# Mutations in an antibody Fv designed against a HicA family toxin

The starting design was an antibody Fv modelled against a type II toxin-antitoxin system HicA family toxin from a Thermoleophilia bacterium.

Target sequence: MGPQLPSLTAKQLVKLLKRHGFETAGFDGSHQFLRHPDGRITTVPMHAGVTIKKGLMHEIMRQCGLTRDDLFRK

Starting design: VH: QVQLVQSGAEVKKPGASVKVSCKASGYDITDGLMHWVRQAPGQGLEWIGKIDPEEGTTHFNQKFEDRATLTVDRSTSTVYMELSSLRSEDTAVYYCAKEDYDFRMYWGQGTTVTVSS VL: DIQMTQSPSSLSASVGDRVTITCRTSGNVRNILAWYQQKPGKAPKLLIYNANKLEDAVPSRFSGSGSGTDYTLTISSLQPEDFATYYCQHLRYYPFTFGGGTKVEIK

Binder residues are labelled heavy or light, and unlabelled residues belong to the target. Numbering is sequential along each chain.

The Fv sat across the target helix bearing K54, H58, E59 and R62. At the centre, heavy E99 formed a salt bridge with R62, while heavy F103, light I32 and light F96 packed around that arginine. Heavy D31, E54 and E55 met the target's K53 and K54, and heavy K50 paired with E59. Every structure and binding outcome described here came from computational prediction rather than measurement.

Each step mutated the best design so far, called the parent.

## Step 1: light L91Q

The light L91Q variant was predicted to bind far less strongly than the parent. Light L91 had hydrogen-bonded to R62 through its backbone, and the variant could not be placed reliably. Glutamine has the same backbone, so that contact alone did not explain the loss.

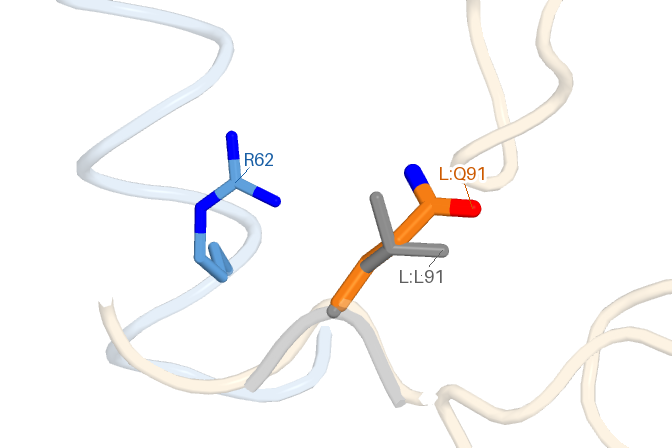
Light L91Q laid onto the parent's pose beside R62, with the old side chain gray, the new one orange and target residues blue. Throughout, dashed lines are the polar contacts of just the one model drawn; the text follows the consensus of the predictions, so the two can differ.

## Step 2: heavy E99Y

With heavy E99Y, predicted binding went down sharply. The glutamate had made a hydrogen bond to H58 and a salt bridge to R62, and no dependable binding mode emerged for the variant. A bulky, neutral ring was probably a poor substitute for that charge.

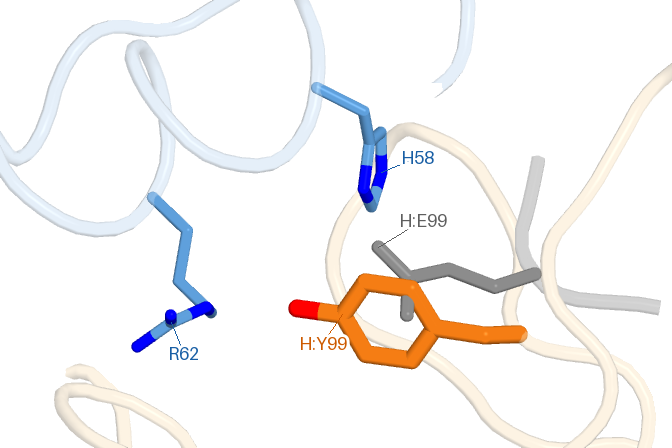
Heavy E99Y with target H58 and R62.

## Step 3: heavy Y101I

The binder bearing heavy Y101I greatly underperformed the parent in the predictions. Tyrosine had rested against P3, L5 and R68, whereas isoleucine reached only the last two. Contacts shifted elsewhere too, suggesting that a short, branched side chain could not replace the broad ring.

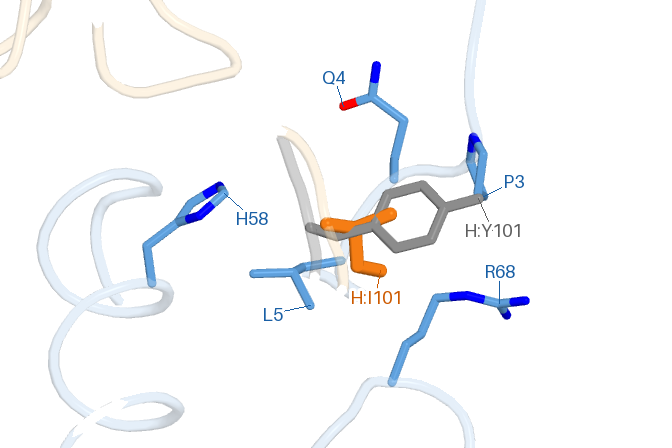
Heavy Y101I with target P3, Q4, L5, H58 and R68.

## Step 4: heavy Y101D and light R30N

With heavy Y101D and light R30N, computed affinity decreased. The aspartate touched Q4 and hydrogen-bonded to the L5 backbone, but lost the ring's contacts with P3 and R68. Light N30 touched G65, escaping the like charge of R40 but giving up the salt bridge to D38. Either mutation could have caused the decline.

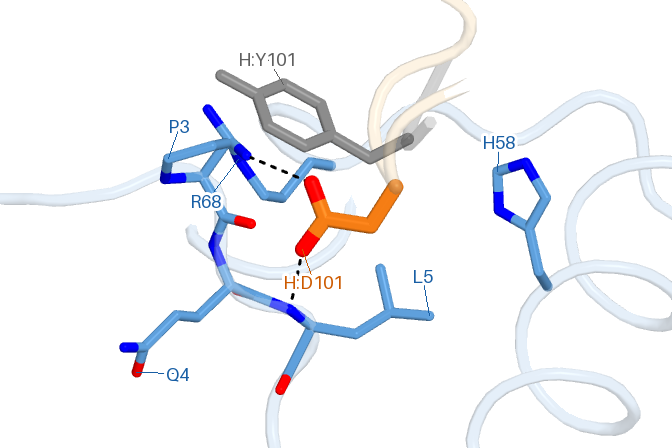
Heavy Y101D with target P3, Q4, L5, H58 and R68.

## Step 5: heavy G32A and D52N

In the heavy G32A and D52N variant, modelled recognition was far poorer. Heavy G32 had only grazed H58, and heavy D52 had brushed G55 and L56. Such faint contacts did not explain why the variant lacked a reliable pose.

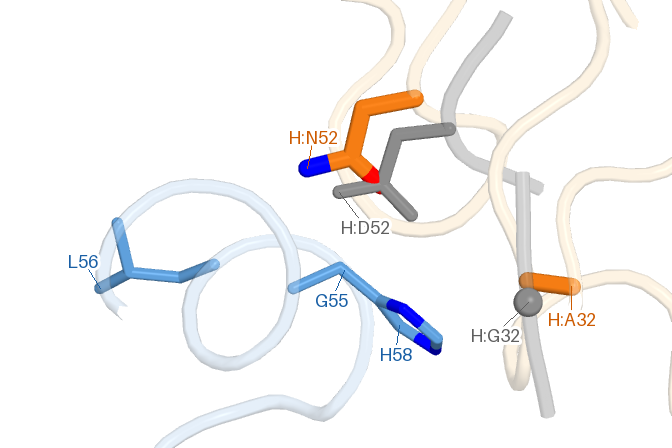
Heavy G32A and D52N with target G55, L56 and H58.

## Step 6: heavy D100K

Heavy D100K was predicted to weaken binding greatly. The aspartate had made only glancing contact with P3 and H58, yet the variant could not be positioned with confidence. Reversing the charge may have been costly against this largely basic site.

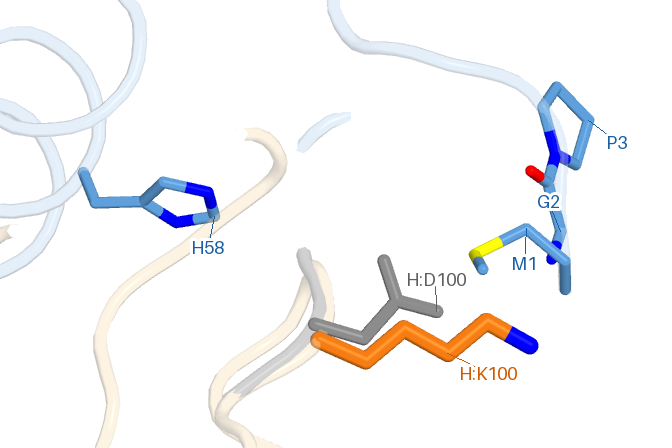
Heavy D100K with target M1, G2, P3 and H58.

## Step 7: heavy G32Y and D52N

The heavy G32Y and D52N variant appeared, as modelled, to bind far less strongly. The original residues had scarcely reached G55, L56 and H58, and again no trustworthy pose emerged. The cause could have been heavy D52N, shared with step 5, or the loss of a glycine that allowed a particular loop shape.

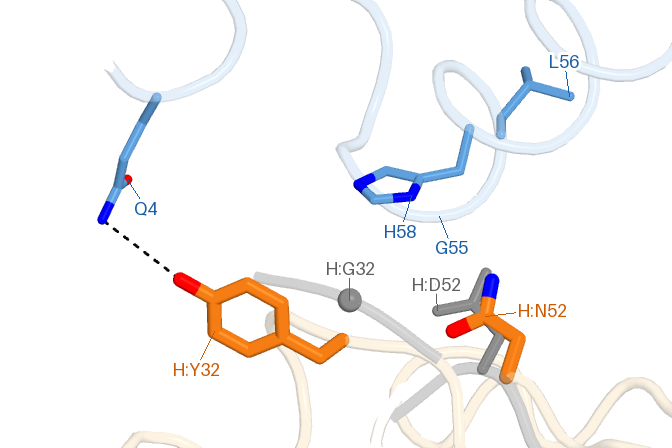
Heavy G32Y and D52N with target Q4, G55, L56 and H58.

## Step 8: light I32L

With light I32L, predicted binding went up. Leucine lay against R62 as isoleucine had, and the contact changes came elsewhere. Heavy D100 settled onto P3 and heavy Y101 onto K54 and H58, while heavy D31 and E54 lost some packing. Moving the side-chain branch outward may have let the Fv seat differently on the helix. This variant became the parent.

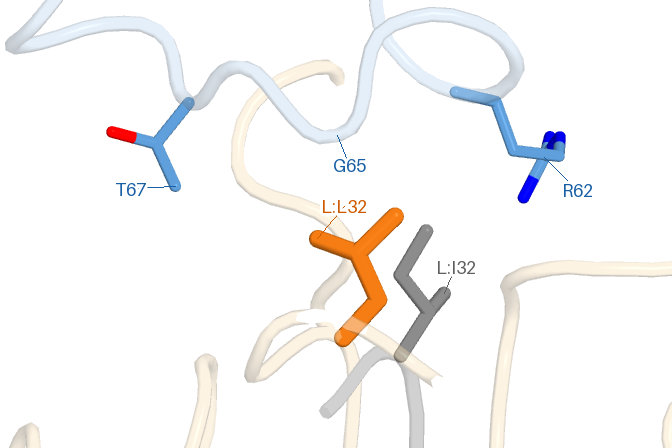
Light I32L with target R62, G65 and T67.

## Step 9: heavy E99D and D100Y

The binder bearing heavy E99D and D100Y was predicted to underperform the parent. Heavy D99 kept its charge but lost the R62 salt bridge and only skimmed H58, while heavy Y100 touched G2 instead of P3. Aspartate was plausibly too short, although the two mutations' effects were not separated.

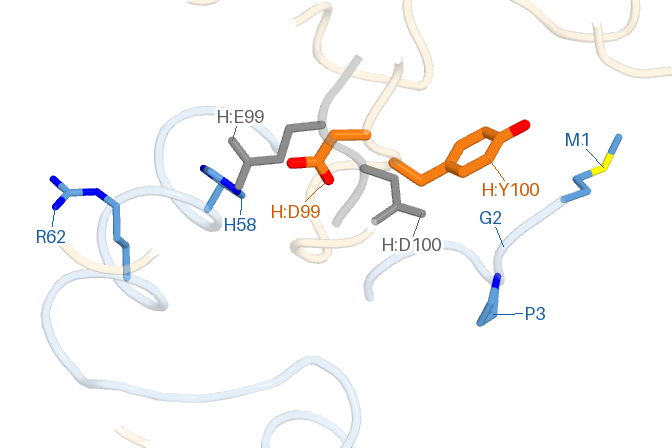
Heavy E99D and D100Y with target M1, G2, P3, H58 and R62.

## Step 10: heavy D31Y and light R30K

With heavy D31Y and light R30K, computed affinity fell steeply. Heavy D31 had formed a salt bridge with K54, and light R30 another with D38. Tyrosine removed one charge and lysine reshaped the other, but without a credible pose neither could be singled out.

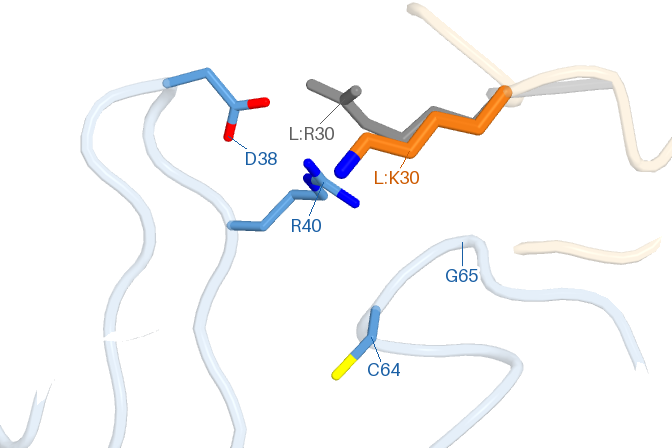
Light R30K laid onto the parent's pose, with target D38, R40, C64 and G65.

## Step 11: heavy D100W

In the heavy D100W variant, predicted recognition was much poorer. Tryptophan contacted G2 instead of P3, and nearby heavy D102 lost its salt bridge to R68. Together with the lysine and tyrosine variants, this suggested that the position preferred a small, acidic residue.

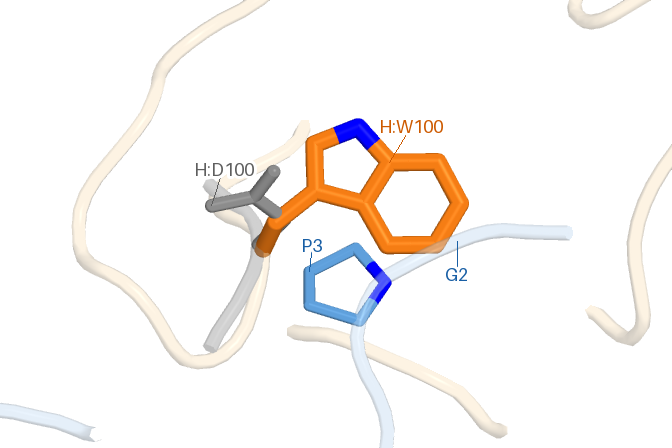
Heavy D100W with target G2 and P3.

## Step 12: heavy F103Y and light V29I

Heavy F103Y with light V29I was predicted to strengthen binding. The phenylalanine had packed against H58, M61 and R62. Tyrosine traded M61 for T67 and added hydrogen bonds to the backbones of R62 and L66. Light position 29 had no stable target contact before or after. The new hydroxyl offered a plausible explanation, but neither mutation was tested alone, and both were carried forward.

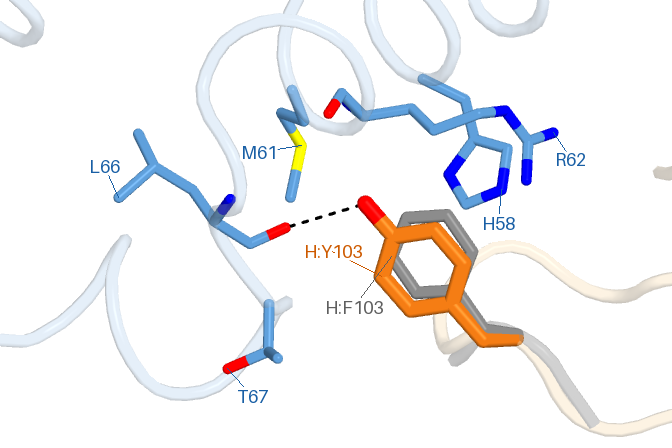
Heavy F103Y with target H58, M61, R62, L66 and T67.

## Step 13: heavy Y103D

The heavy Y103D variant was expected to bind less strongly than the parent. Aspartate only brushed H58 and R68, losing the ring's packing and both backbone hydrogen bonds. Polarity without tyrosine's reach was apparently insufficient.

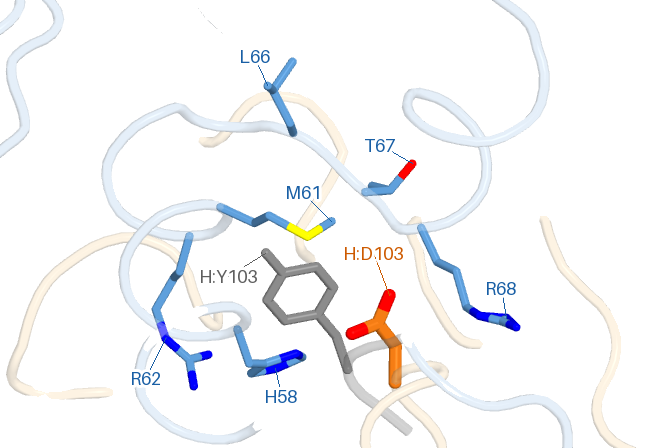
Heavy Y103D with target H58, M61, R62, L66, T67 and R68.

## Step 14: light K53I

With light K53I, predicted binding stayed about the same. The lysine had formed a salt bridge with D69, whereas isoleucine made no lasting contact, so that bridge probably contributed little. The mutation was not kept.

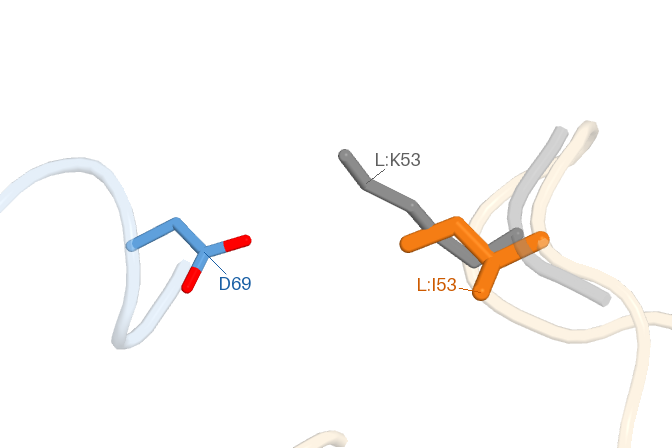
Light K53I with target D69.

## Step 15: heavy Y101L and Y103F

The binder bearing heavy Y101L and Y103F fell far short of the parent in the predictions. Heavy L101 kept H58 but lost L5 and K54. Heavy F103 packed only against R62 and lacked the two backbone hydrogen bonds. Both losses could have contributed.

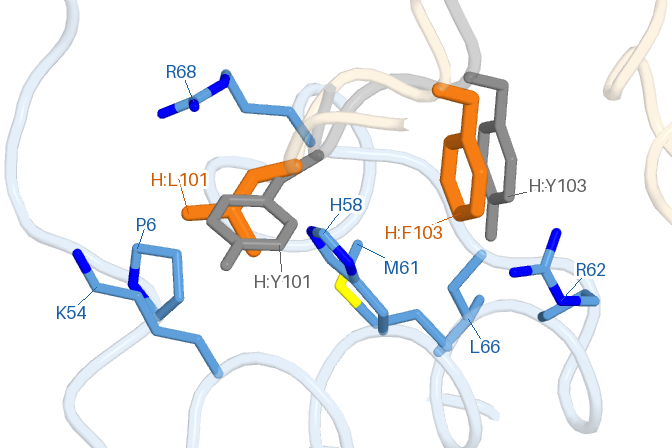
Heavy Y101L and Y103F with target P6, K54, H58, M61, R62, L66 and R68.

## Step 16: heavy G56D and light R92H

With heavy G56D and light R92H, computed affinity increased. Histidine kept the arginine's hydrogen bond to the R62 backbone, exchanged the one to Q63 for packing, and lost contact with G65. Heavy position 56 had no persistent target contact in either form, though heavy E54 gained a salt bridge to K54. Both mutations made the Fv's net charge more negative, which may have suited the basic site. They entered the parent together, their separate effects unknown.

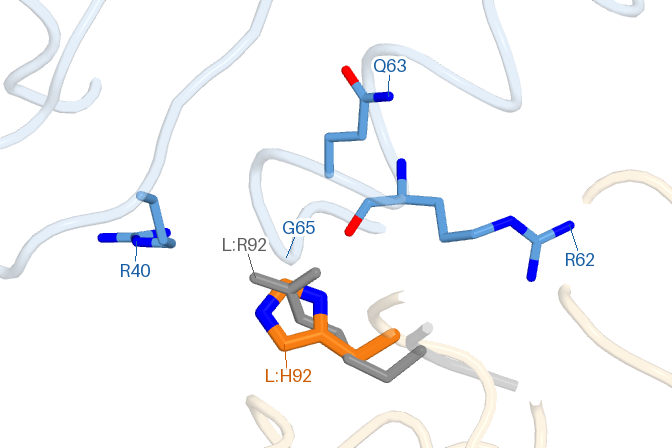
Light R92H with target R40, R62, Q63 and G65.

## Step 17: heavy Y101Q

In the heavy Y101Q variant, modelled recognition was poorer. Glutamine retained L5 and hydrogen-bonded to its backbone, but lost the ring's packing against K54 and H58. As with the other replacements here, a smaller side chain seemed unable to span the same surface.

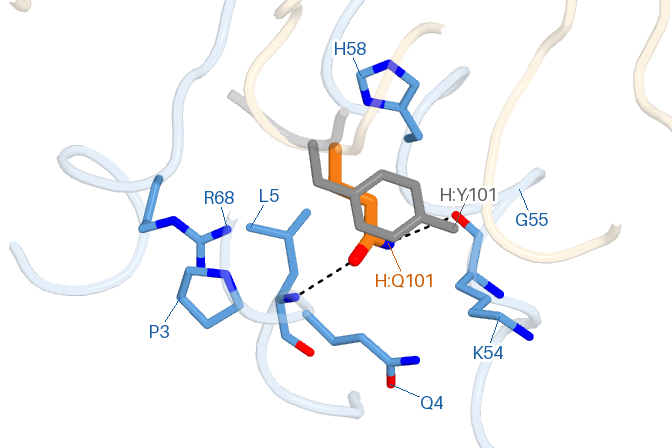
Heavy Y101Q with target P3, Q4, L5, K54, G55, H58 and R68.

## The final design

The best design came from step 16 and carried heavy G56D and F103Y with light V29I, I32L and R92H. It was predicted to bind far better than the starting design, with a confidently modelled interface.

Final sequence: VH: QVQLVQSGAEVKKPGASVKVSCKASGYDITDGLMHWVRQAPGQGLEWIGKIDPEEDTTHFNQKFEDRATLTVDRSTSTVYMELSSLRSEDTAVYYCAKEDYDYRMYWGQGTTVTVSS VL: DIQMTQSPSSLSASVGDRVTITCRTSGNIRNLLAWYQQKPGKAPKLLIYNANKLEDAVPSRFSGSGSGTDYTLTISSLQPEDFATYYCQHLHYYPFTFGGGTKVEIK

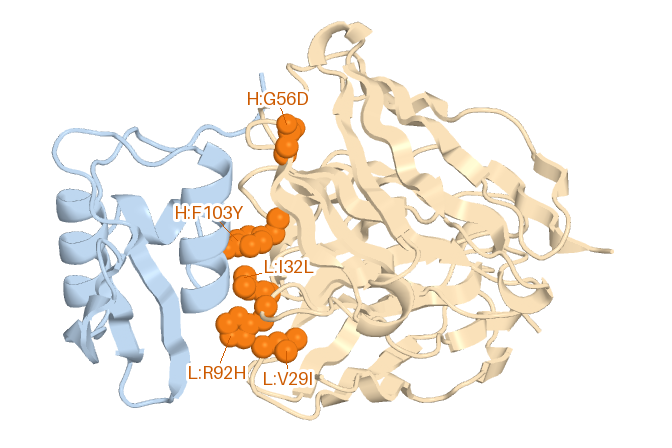
The whole final complex, with the target pale blue, the binder pale orange and side chains that differ from the start as orange spheres.

## What this target wants from a binder

The predictions favored a binder built around H58 and R62. Heavy position 99 was best served by glutamate, long enough to engage both. Tyrosine was preferred at heavy 101, spanning L5, K54 and H58, and at heavy 103, combining packing with hydrogen bonds to the target backbone. Leucine was favored over isoleucine at light 32, with light L91, H92 and F96 completing the contacts around the target's R62.

Around this core, the favored design matched charges: heavy D31 and heavy E54 with K54, heavy D102 with R68, heavy K50 with E59, and light R30 with D38. These pairs were not tested singly, and the one between light K53 and D69 appeared dispensable.

The predictions argued against bulky or positive residues at heavy 100, glutamine at light 91, and replacing heavy E99 or either central tyrosine. They also disfavored changing heavy G32 and D52 together, however little those residues touched the target.